The binder covers a mostly helical face of the Death on curing protein from Halobacteriales, where a patch of leucines is bordered by acidic side chains and a few loops. The binder itself is a helical miniprotein of 85 residues. Every complex described here is a model, and every binding outcome is a prediction drawn from those models, not a measurement.

Target: MTDLDYPDAETIHTLHADIVVSDADTEPGVHSSADVESALEYIRGRGFFGQGPETIHEKAAHLMRLLVANHPYVDGNKRTALNTVELFYLLNGYHFAYEDESIRTILKEFAIQEQAVNIEHVIEYCRTHAVPED

Starting binder: MSRKERSYLIWKAALLNLAKQSAEKVYEIMLKFAALYYRARGENDPERAAREARELAEEVERAGGDKEKIERIIEEELDRYYKFL

Co-folded model of the target and the binder:
Amino acid sequence: MTDLDYPDAETIHTLHADIVVSDADTEPGVHSSADVESALEYIRGRGFFGQGPETIHEKAAHLMRLLVANHPYVDGNKRTALNTVELFYLLNGYHFAYEDESIRTILKEFAIQEQAVNIEHVIEYCRTHAVPED
Amino acid sequence: MSRKERSYLIWKAALLNLAKQSAEKVYEIMLKFAALYYRARGENDPERAAREARELAEEVERAGGDKEKIERIIEEELDRYYKFL
Repeated sequence: MTDLDYPDAETIHTLHADIVVSDADTEPGVHSSADVESALEYIRGRGFFGQGPETIHEKAAHLMRLLVANHPYVDGNKRTALNTVELFYLLNGYHFAYEDESIRTILKEFAIQEQAVNIEHVIEYCRTHAVPED
Repeated sequence: MSRKERSYLIWKAALLNLAKQSAEKVYEIMLKFAALYYRARGENDPERAAREARELAEEVERAGGDKEKIERIIEEELDRYYKFL
């Protein structure tokens, strides 16, 4: 199996900082770099006993979930999570072709009621909207 | 944030991430970007895409791990392309 390319925490922090600069109403700052590191460690792992994300689409969905629900930044967590998933797919030869309304709903649900979100639905959404790049 | 601005930030982040790994990976991702760029303009010029990707990768390598310099190099390169999108 081909190893996946993962962003590191510093890259995600830089992406977040650039998002903040591009939007004057977004407050800068990091609440927890450890939460970003933990999300990355979780998706880098292989599942044991059928636990944990194994496929790129499972990893993408959980990365999105963790970056939104754990709120590692003062502001811009939803946008950072989405752009980080876009980056993760790009590094591995995909384009994430999400619909704006659908993805907005998913991100909002992770932010408000993470425990109620059907993660399998989000994984399938990622799988059907990740388009291989030629 | 516009689609163009999102595209810029995503490609910048990809280049920065891969620059920490190797100049070869910078070349590979930049080749993809440049090939897409010229194709979108109706220009099928794979040799130009490869030359420009190699030039960026060499410039990043010469920066010797200087993160601020590498970020400037990548931003200046992307700015050149995005000026004409």

Each variant is made from the parent sequence, meaning the best design so far, and is compared with it. Edits always refer to the binder and lie in its first helix unless another is named.

Is W11→Y/A13→Q favourable, given that W11 rests on target L90 and A13 on target L87? It is predicted to be unfavourable, and the parent sequence stays. Y11 still meets L90, but Q13 leaves L87 for target T14 and L15. A longer, polar side chain may fit poorly where alanine sits against leucine, though neither edit is tested alone.

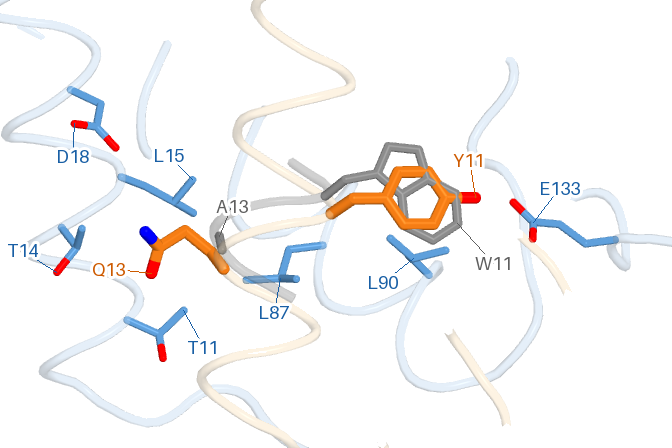
W11→Y/A13→Q near target L15, L87 and L90, with old side chains in gray, new ones in orange and target residues in blue. Dashes in these pictures mark polar contacts in a single prediction; the description keeps to bonds found in a majority of the models.

Does binding go down after R6→F/A14→W, where R6 grazes target N83 and Y98, and A14 grazes target L87, L90 and L91? Yes, predicted binding drops steeply. The model cannot place this binder with confidence, so there are no new contacts to interpret. One possibility is that tryptophan is too large for the space over the leucines.

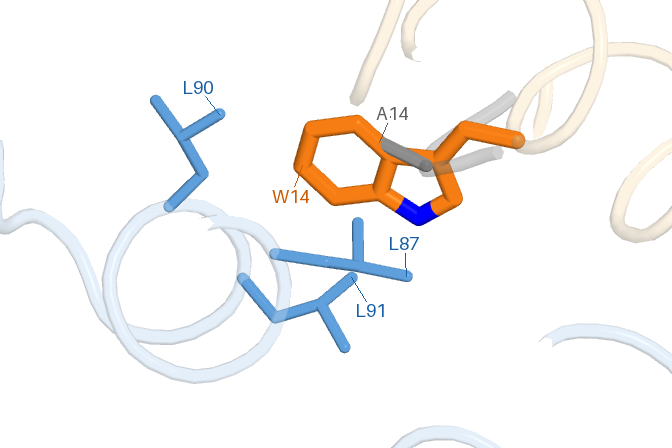
A14→W beside target L87, L90 and L91.

L9 lies against target D18 and I19, and I10 against target N83, E86 and L90. Is it true that L9→I/I10→W binds more poorly than the parent sequence? Yes, far more poorly in the prediction. I9 trades I19 for target L15, while W10 only brushes its surroundings. The rigid indole probably cannot settle where isoleucine does, although the edit at position 9 may share the blame.

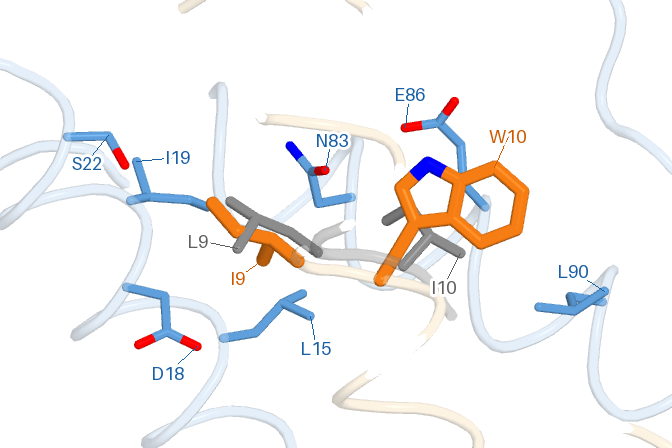
L9→I/I10→W near target D18, I19, N83, E86 and L90.

Is L9→F/K67→R harmful or helpful to the complex? L9 touches target D18 and I19, and K67, in the fourth helix, forms a salt bridge with target E10. The pair is predicted to help, and it becomes the parent sequence. F9 lies across target D18 and S22, while R67 keeps the bridge and adds a hydrogen bond to target T14. The broad ring, the arginine's extra hydrogen-bond donors or both could account for the gain.

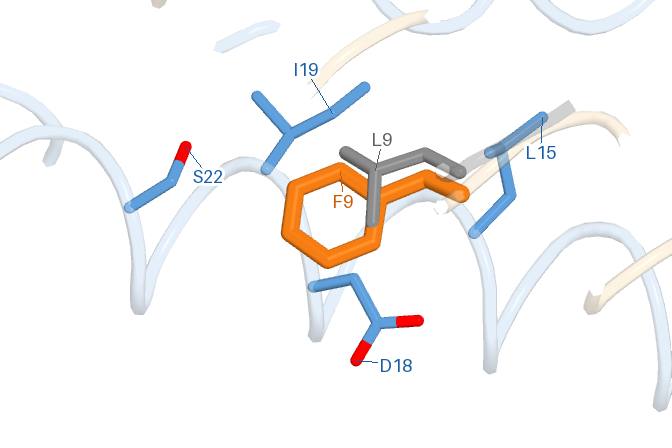
L9→F beside target D18, I19 and S22.

With F9 on target D18 and S22, and A13 on target L87, is F9→K/A13→F harmful or helpful? Very harmful, the model suggests. K9 forms a salt bridge with D18, but binder K12 loses its own bridge to that residue. F13 reaches target T14, L15 and L87. The charge pair seems merely to change hands, while a ring at position 13 may crowd the helix.

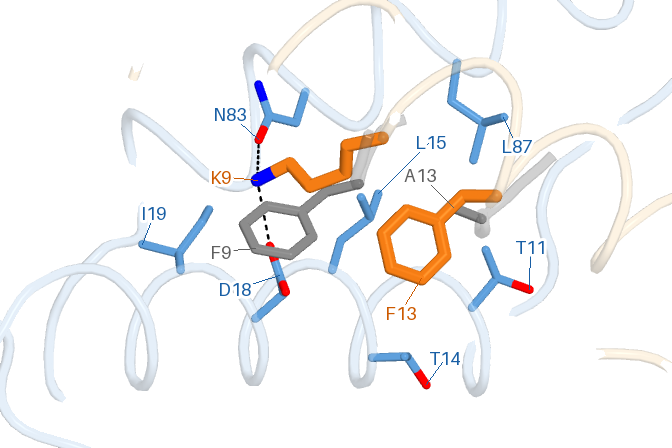
F9→K/A13→F near target T14, L15, D18 and L87.

N17 hydrogen-bonds to target T11 and the backbone of target Y6 and D8, and also touches target P7. Does binding rise after N17→H? Yes, predicted binding rises, and the edit is carried forward. H17 gives up those contacts to hydrogen-bond with target D5 and lie against D5 and target L91. Binder Q21 also bonds to D5 and binder R3 pairs with target D100, while binder K25 loses its bridge to D5. Histidine probably suits this boundary because one ring can serve both an acid and a leucine.

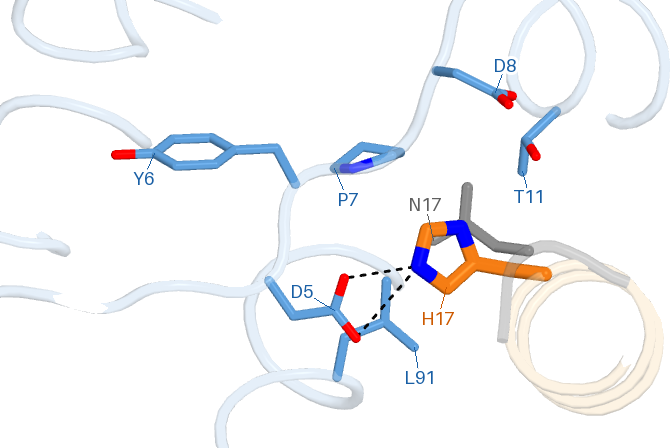
N17→H among target D5, Y6, P7, D8, T11 and L91.

Is A13→Y/K20→F favourable, when A13 nestles against target L15 and L87, and K20 bridges to target D8 and E10? It is strongly unfavourable in the prediction. Y13 leaves L87, spreads over target T11, T14, L15 and D18, and hydrogen-bonds to D18. F20 finds no lasting partner. The new contacts apparently cannot make up for the lost salt bridges, crowding at position 13, or both.

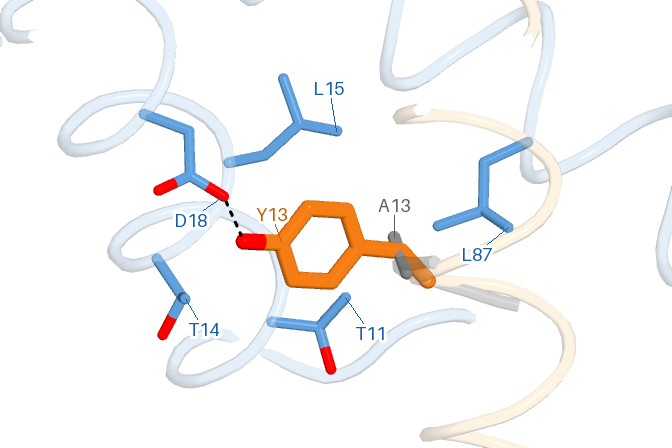
A13→Y near target T11, T14, L15, D18 and L87.

Does binding go down after R3→H/Q21→A, which replaces the residues bonded to target D100 and D5 respectively? No, predicted binding stays level, and the parent sequence is kept. H3 holds D100 with a hydrogen bond in place of a salt bridge, and A21 makes no regular contact. These polar links may be worth little because water competes for them.

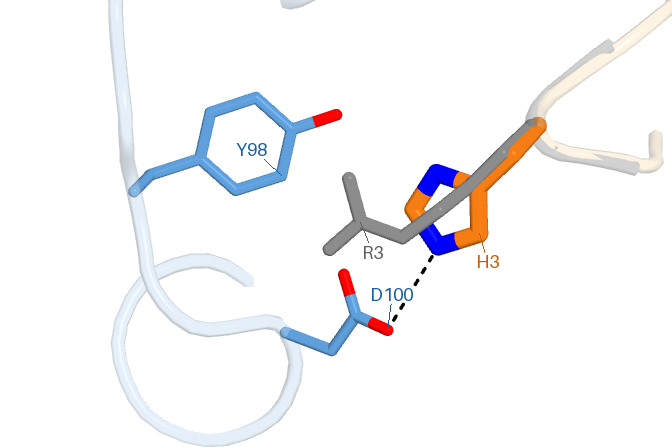
R3→H beside target Y98 and D100.

F9 covers target D18 and S22, while H17 engages target D5 and L91. Is F9→L/H17→M a poorer binder than the parent sequence? Yes, it is expected to be much poorer. L9 keeps only D18. M17 touches target P7, D8, T11 and L91 but makes no hydrogen bond to D5, and binder Q21 loses its bond there too. Nonpolar bulk seems a poor substitute for histidine, though the loss of the ring at position 9 may also matter.

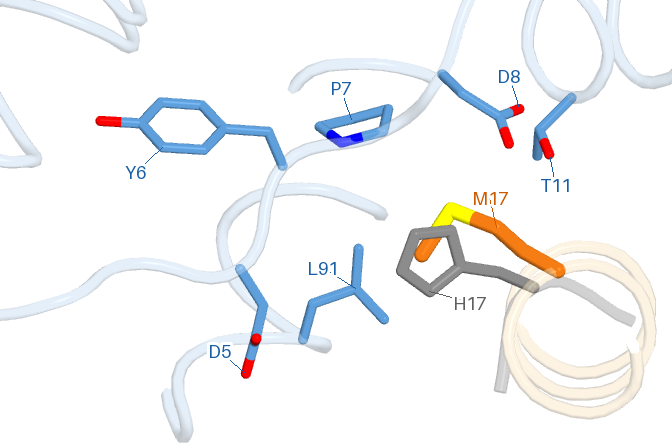
H17→M among target D5, P7, D8, T11 and L91.

Is E71→R harmful or helpful to the complex, given that this fourth-helix glutamate has no regular target partner? Neither, as it is predicted to be roughly neutral, and it is not kept. R71 finds no partner either, so a positive charge at this distance seems to do little, even facing an acidic target.

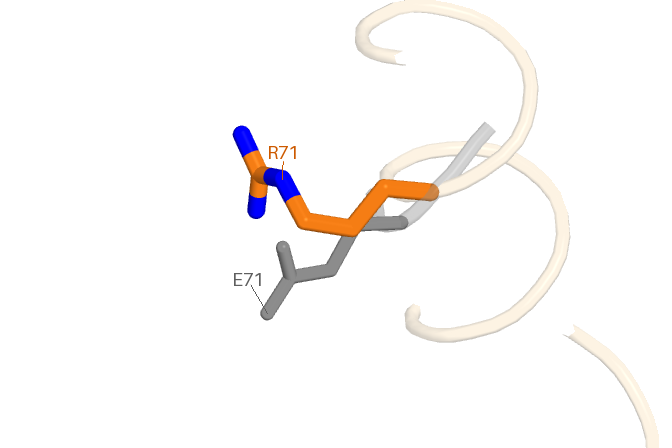
E71→R, with no target residue close enough to be drawn.

Is K4→R, at another position that stays clear of the target, harmful or helpful? Apparently neither, going by the prediction. Arginine preserves the charge and also stays clear, so the parent sequence stands.

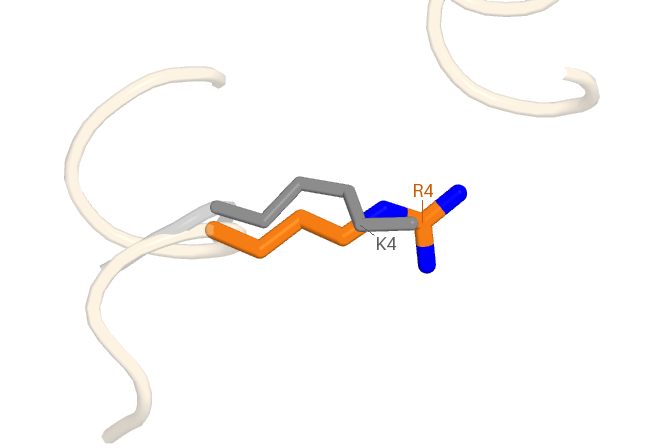
K4→R, with no target residue near enough to show.

Does binding rise after F9→Y, which alters the ring lying on target D18 and S22? No, predicted binding stays flat, and phenylalanine is retained. Y9 keeps D18 but not S22. This suggests that either aromatic ring will do and that the hydroxyl offers no net advantage.

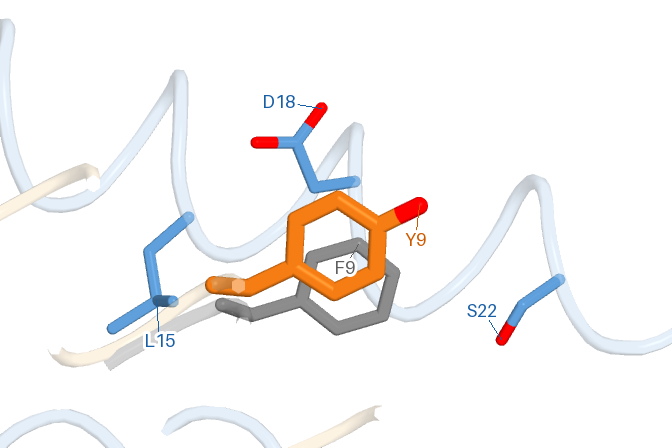
F9→Y beside target L15, D18 and S22.

A14 only skims target L87, L90 and L91, and L16 has no regular target contact. Is A14→L/L16→Y favourable? No, it is predicted to be highly unfavourable. L14 now presses on all three leucines and Y16 grazes target E10, but binder A13 loses L87 and binder I29 loses L90. As with tryptophan, extra bulk at position 14 may prop the surfaces apart, although both variants carry a second edit.

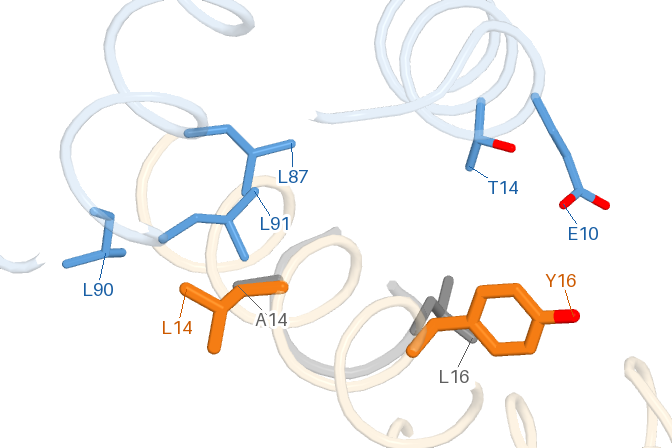
A14→L/L16→Y near target E10, L87, L90 and L91.

Does binding go down after E5→D, where the glutamate just brushes target S22? No, computed binding holds level, and the edit is not adopted. The shorter aspartate falls out of reach, so that faint contact probably contributes little.

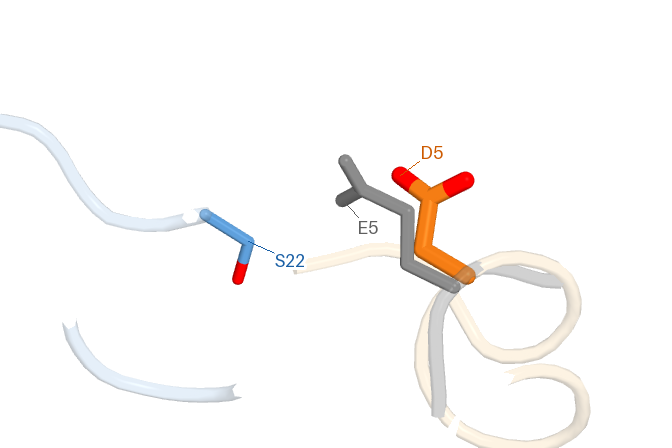
E5→D near target S22.

R3 forms a salt bridge with target D100, and W11 rests on target L90. Is it true that R3→E/W11→R binds more poorly than the parent sequence? No, predicted binding is comparable, and the parent sequence remains. Neither new side chain keeps a target contact, while binder R67 gains a bridge to target E10. Both old contacts look dispensable here, unless that bridge masks their loss.

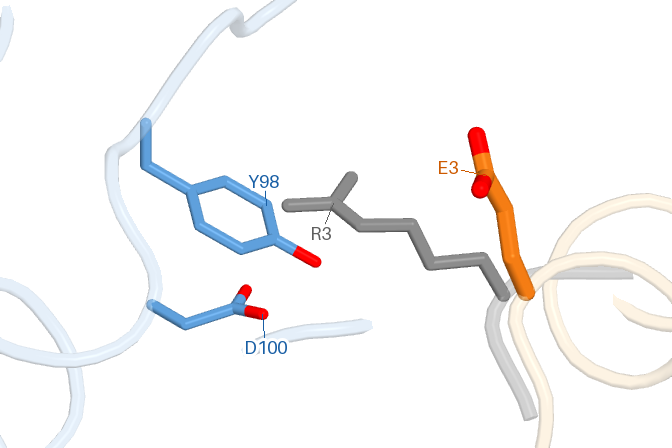
R3→E near target Y98 and D100.

Is I10→M/K32→L harmful or helpful to the complex? I10 sits against target N83, E86 and L87, and K32, in the second helix, skims target G93 and E133. The prediction is that the pair helps, and it becomes the parent sequence. M10 lies along target E86, L87 and L90, and L32 settles against E133. Binder R3 gains contacts with target Y98, and the backbone of binder R6 bonds to N83. Flexible methionine may follow this surface better than branched isoleucine or rigid tryptophan, but L32 could also deserve the credit.

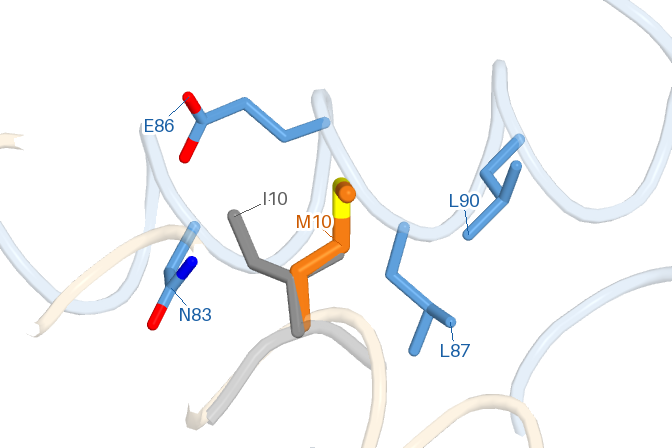
I10→M beside target N83, E86, L87 and L90.

Is L18→E harmful or helpful, given that the leucine rests on target L91? Severely harmful, according to the model. E18 gives up that contact and puts a negative charge near target D5, and binder Q21 loses its hydrogen bond to D5. Lost hydrophobic contact and repulsion between the acids are the likely causes of the drop from this single edit.

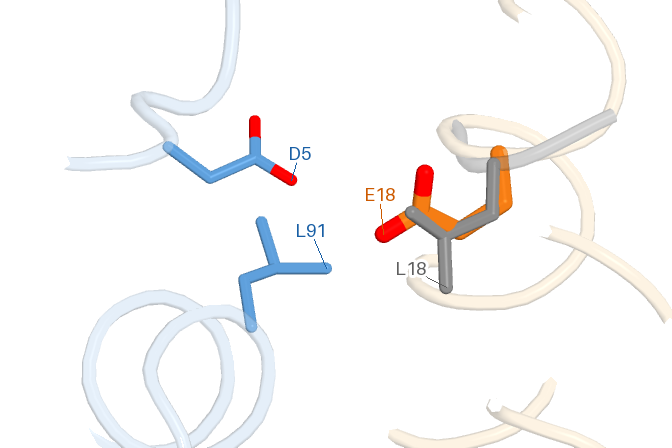
L18→E near target D5 and L91.

Does binding rise after W11→Y/H17→N, where W11 touches target L90 and H17 holds target D5 and L91? No, predicted binding falls sharply. Y11 stays on L90, while N17 turns back to target T11 and the backbone of target D8. Farther off, binder M1 loses target R79 and binder R3 loses target Y98. Since histidine outperforms asparagine as a single edit, the reversal probably explains part of the fall.

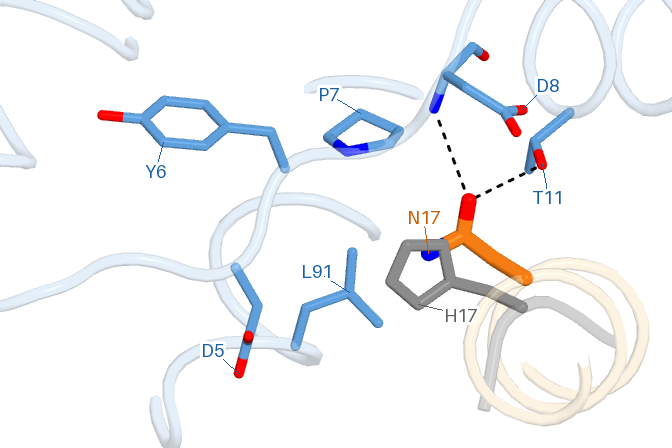
H17→N among target D5, D8, T11 and L91.

W11 lies on target L90, and K12 forms a salt bridge with target D18. Is W11→Y/K12→N favourable? It is predicted to be very unfavourable. Y11 keeps L90, but N12 has no lasting partner, and binder R6 loses its bridge to target D100. Losing the charge opposite D18 is a plausible cause. However, all three variants with Y11 fare worse, so tyrosine cannot be cleared, even though arginine is tolerated there.

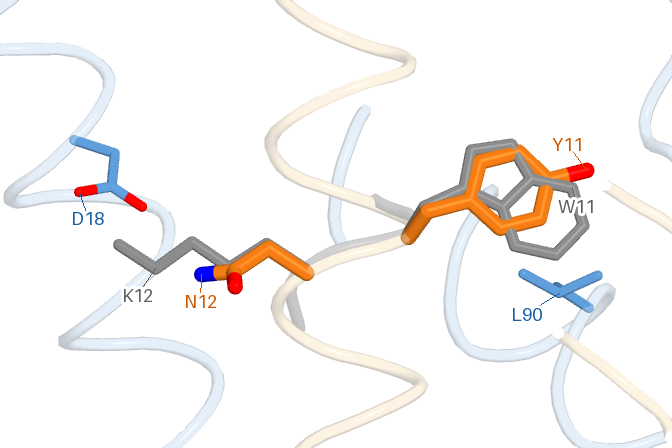
W11→Y/K12→N near target D18 and L90.

The best design overall carries L9→F/I10→M/N17→H/K32→L/K67→R. It is predicted to bind far better than the starting binder, and its interface is modelled with confidence.

Final binder: MSRKERSYFMWKAALLHLAKQSAEKVYEIMLLFAALYYRARGENDPERAAREARELAEEVERAGGDREKIERIIEEELDRYYKFL

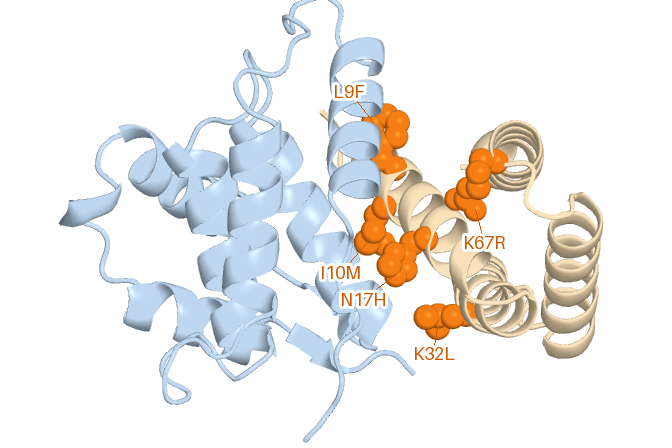
The whole final complex, with the target in pale blue, the binder in pale orange and the side chains that differ from the start as orange spheres.

What does this target want from a binder? The predictions favour a first helix that fits closely over target L15, L87, L90 and L91. The clearest preferences, each supported by a single edit, are histidine at binder position 17, spanning target D5 and L91, and leucine rather than an acid at position 18. Evidence from paired edits points to small alanines at 13 and 14, a flexible nonpolar residue at 10 and an aromatic ring at 9, over target D18. In the second helix, binder I29 and L32 extend the contact to target L90 and E133.

Around that patch, the models favour positive side chains that actually reach the target's acids, notably binder K12 for D18 and binder K20 for D8 and E10. Binder positions 3, 4, 5, 21 and 71 tolerate the edits tried, without predicted gain. The predictions count against tryptophan at 10, larger side chains at 13 or 14, a negative charge near target D5 and, less certainly, tyrosine at 11. Extra contacts from one enlarged residue are no guarantee of better predicted binding, especially when other residues lose theirs.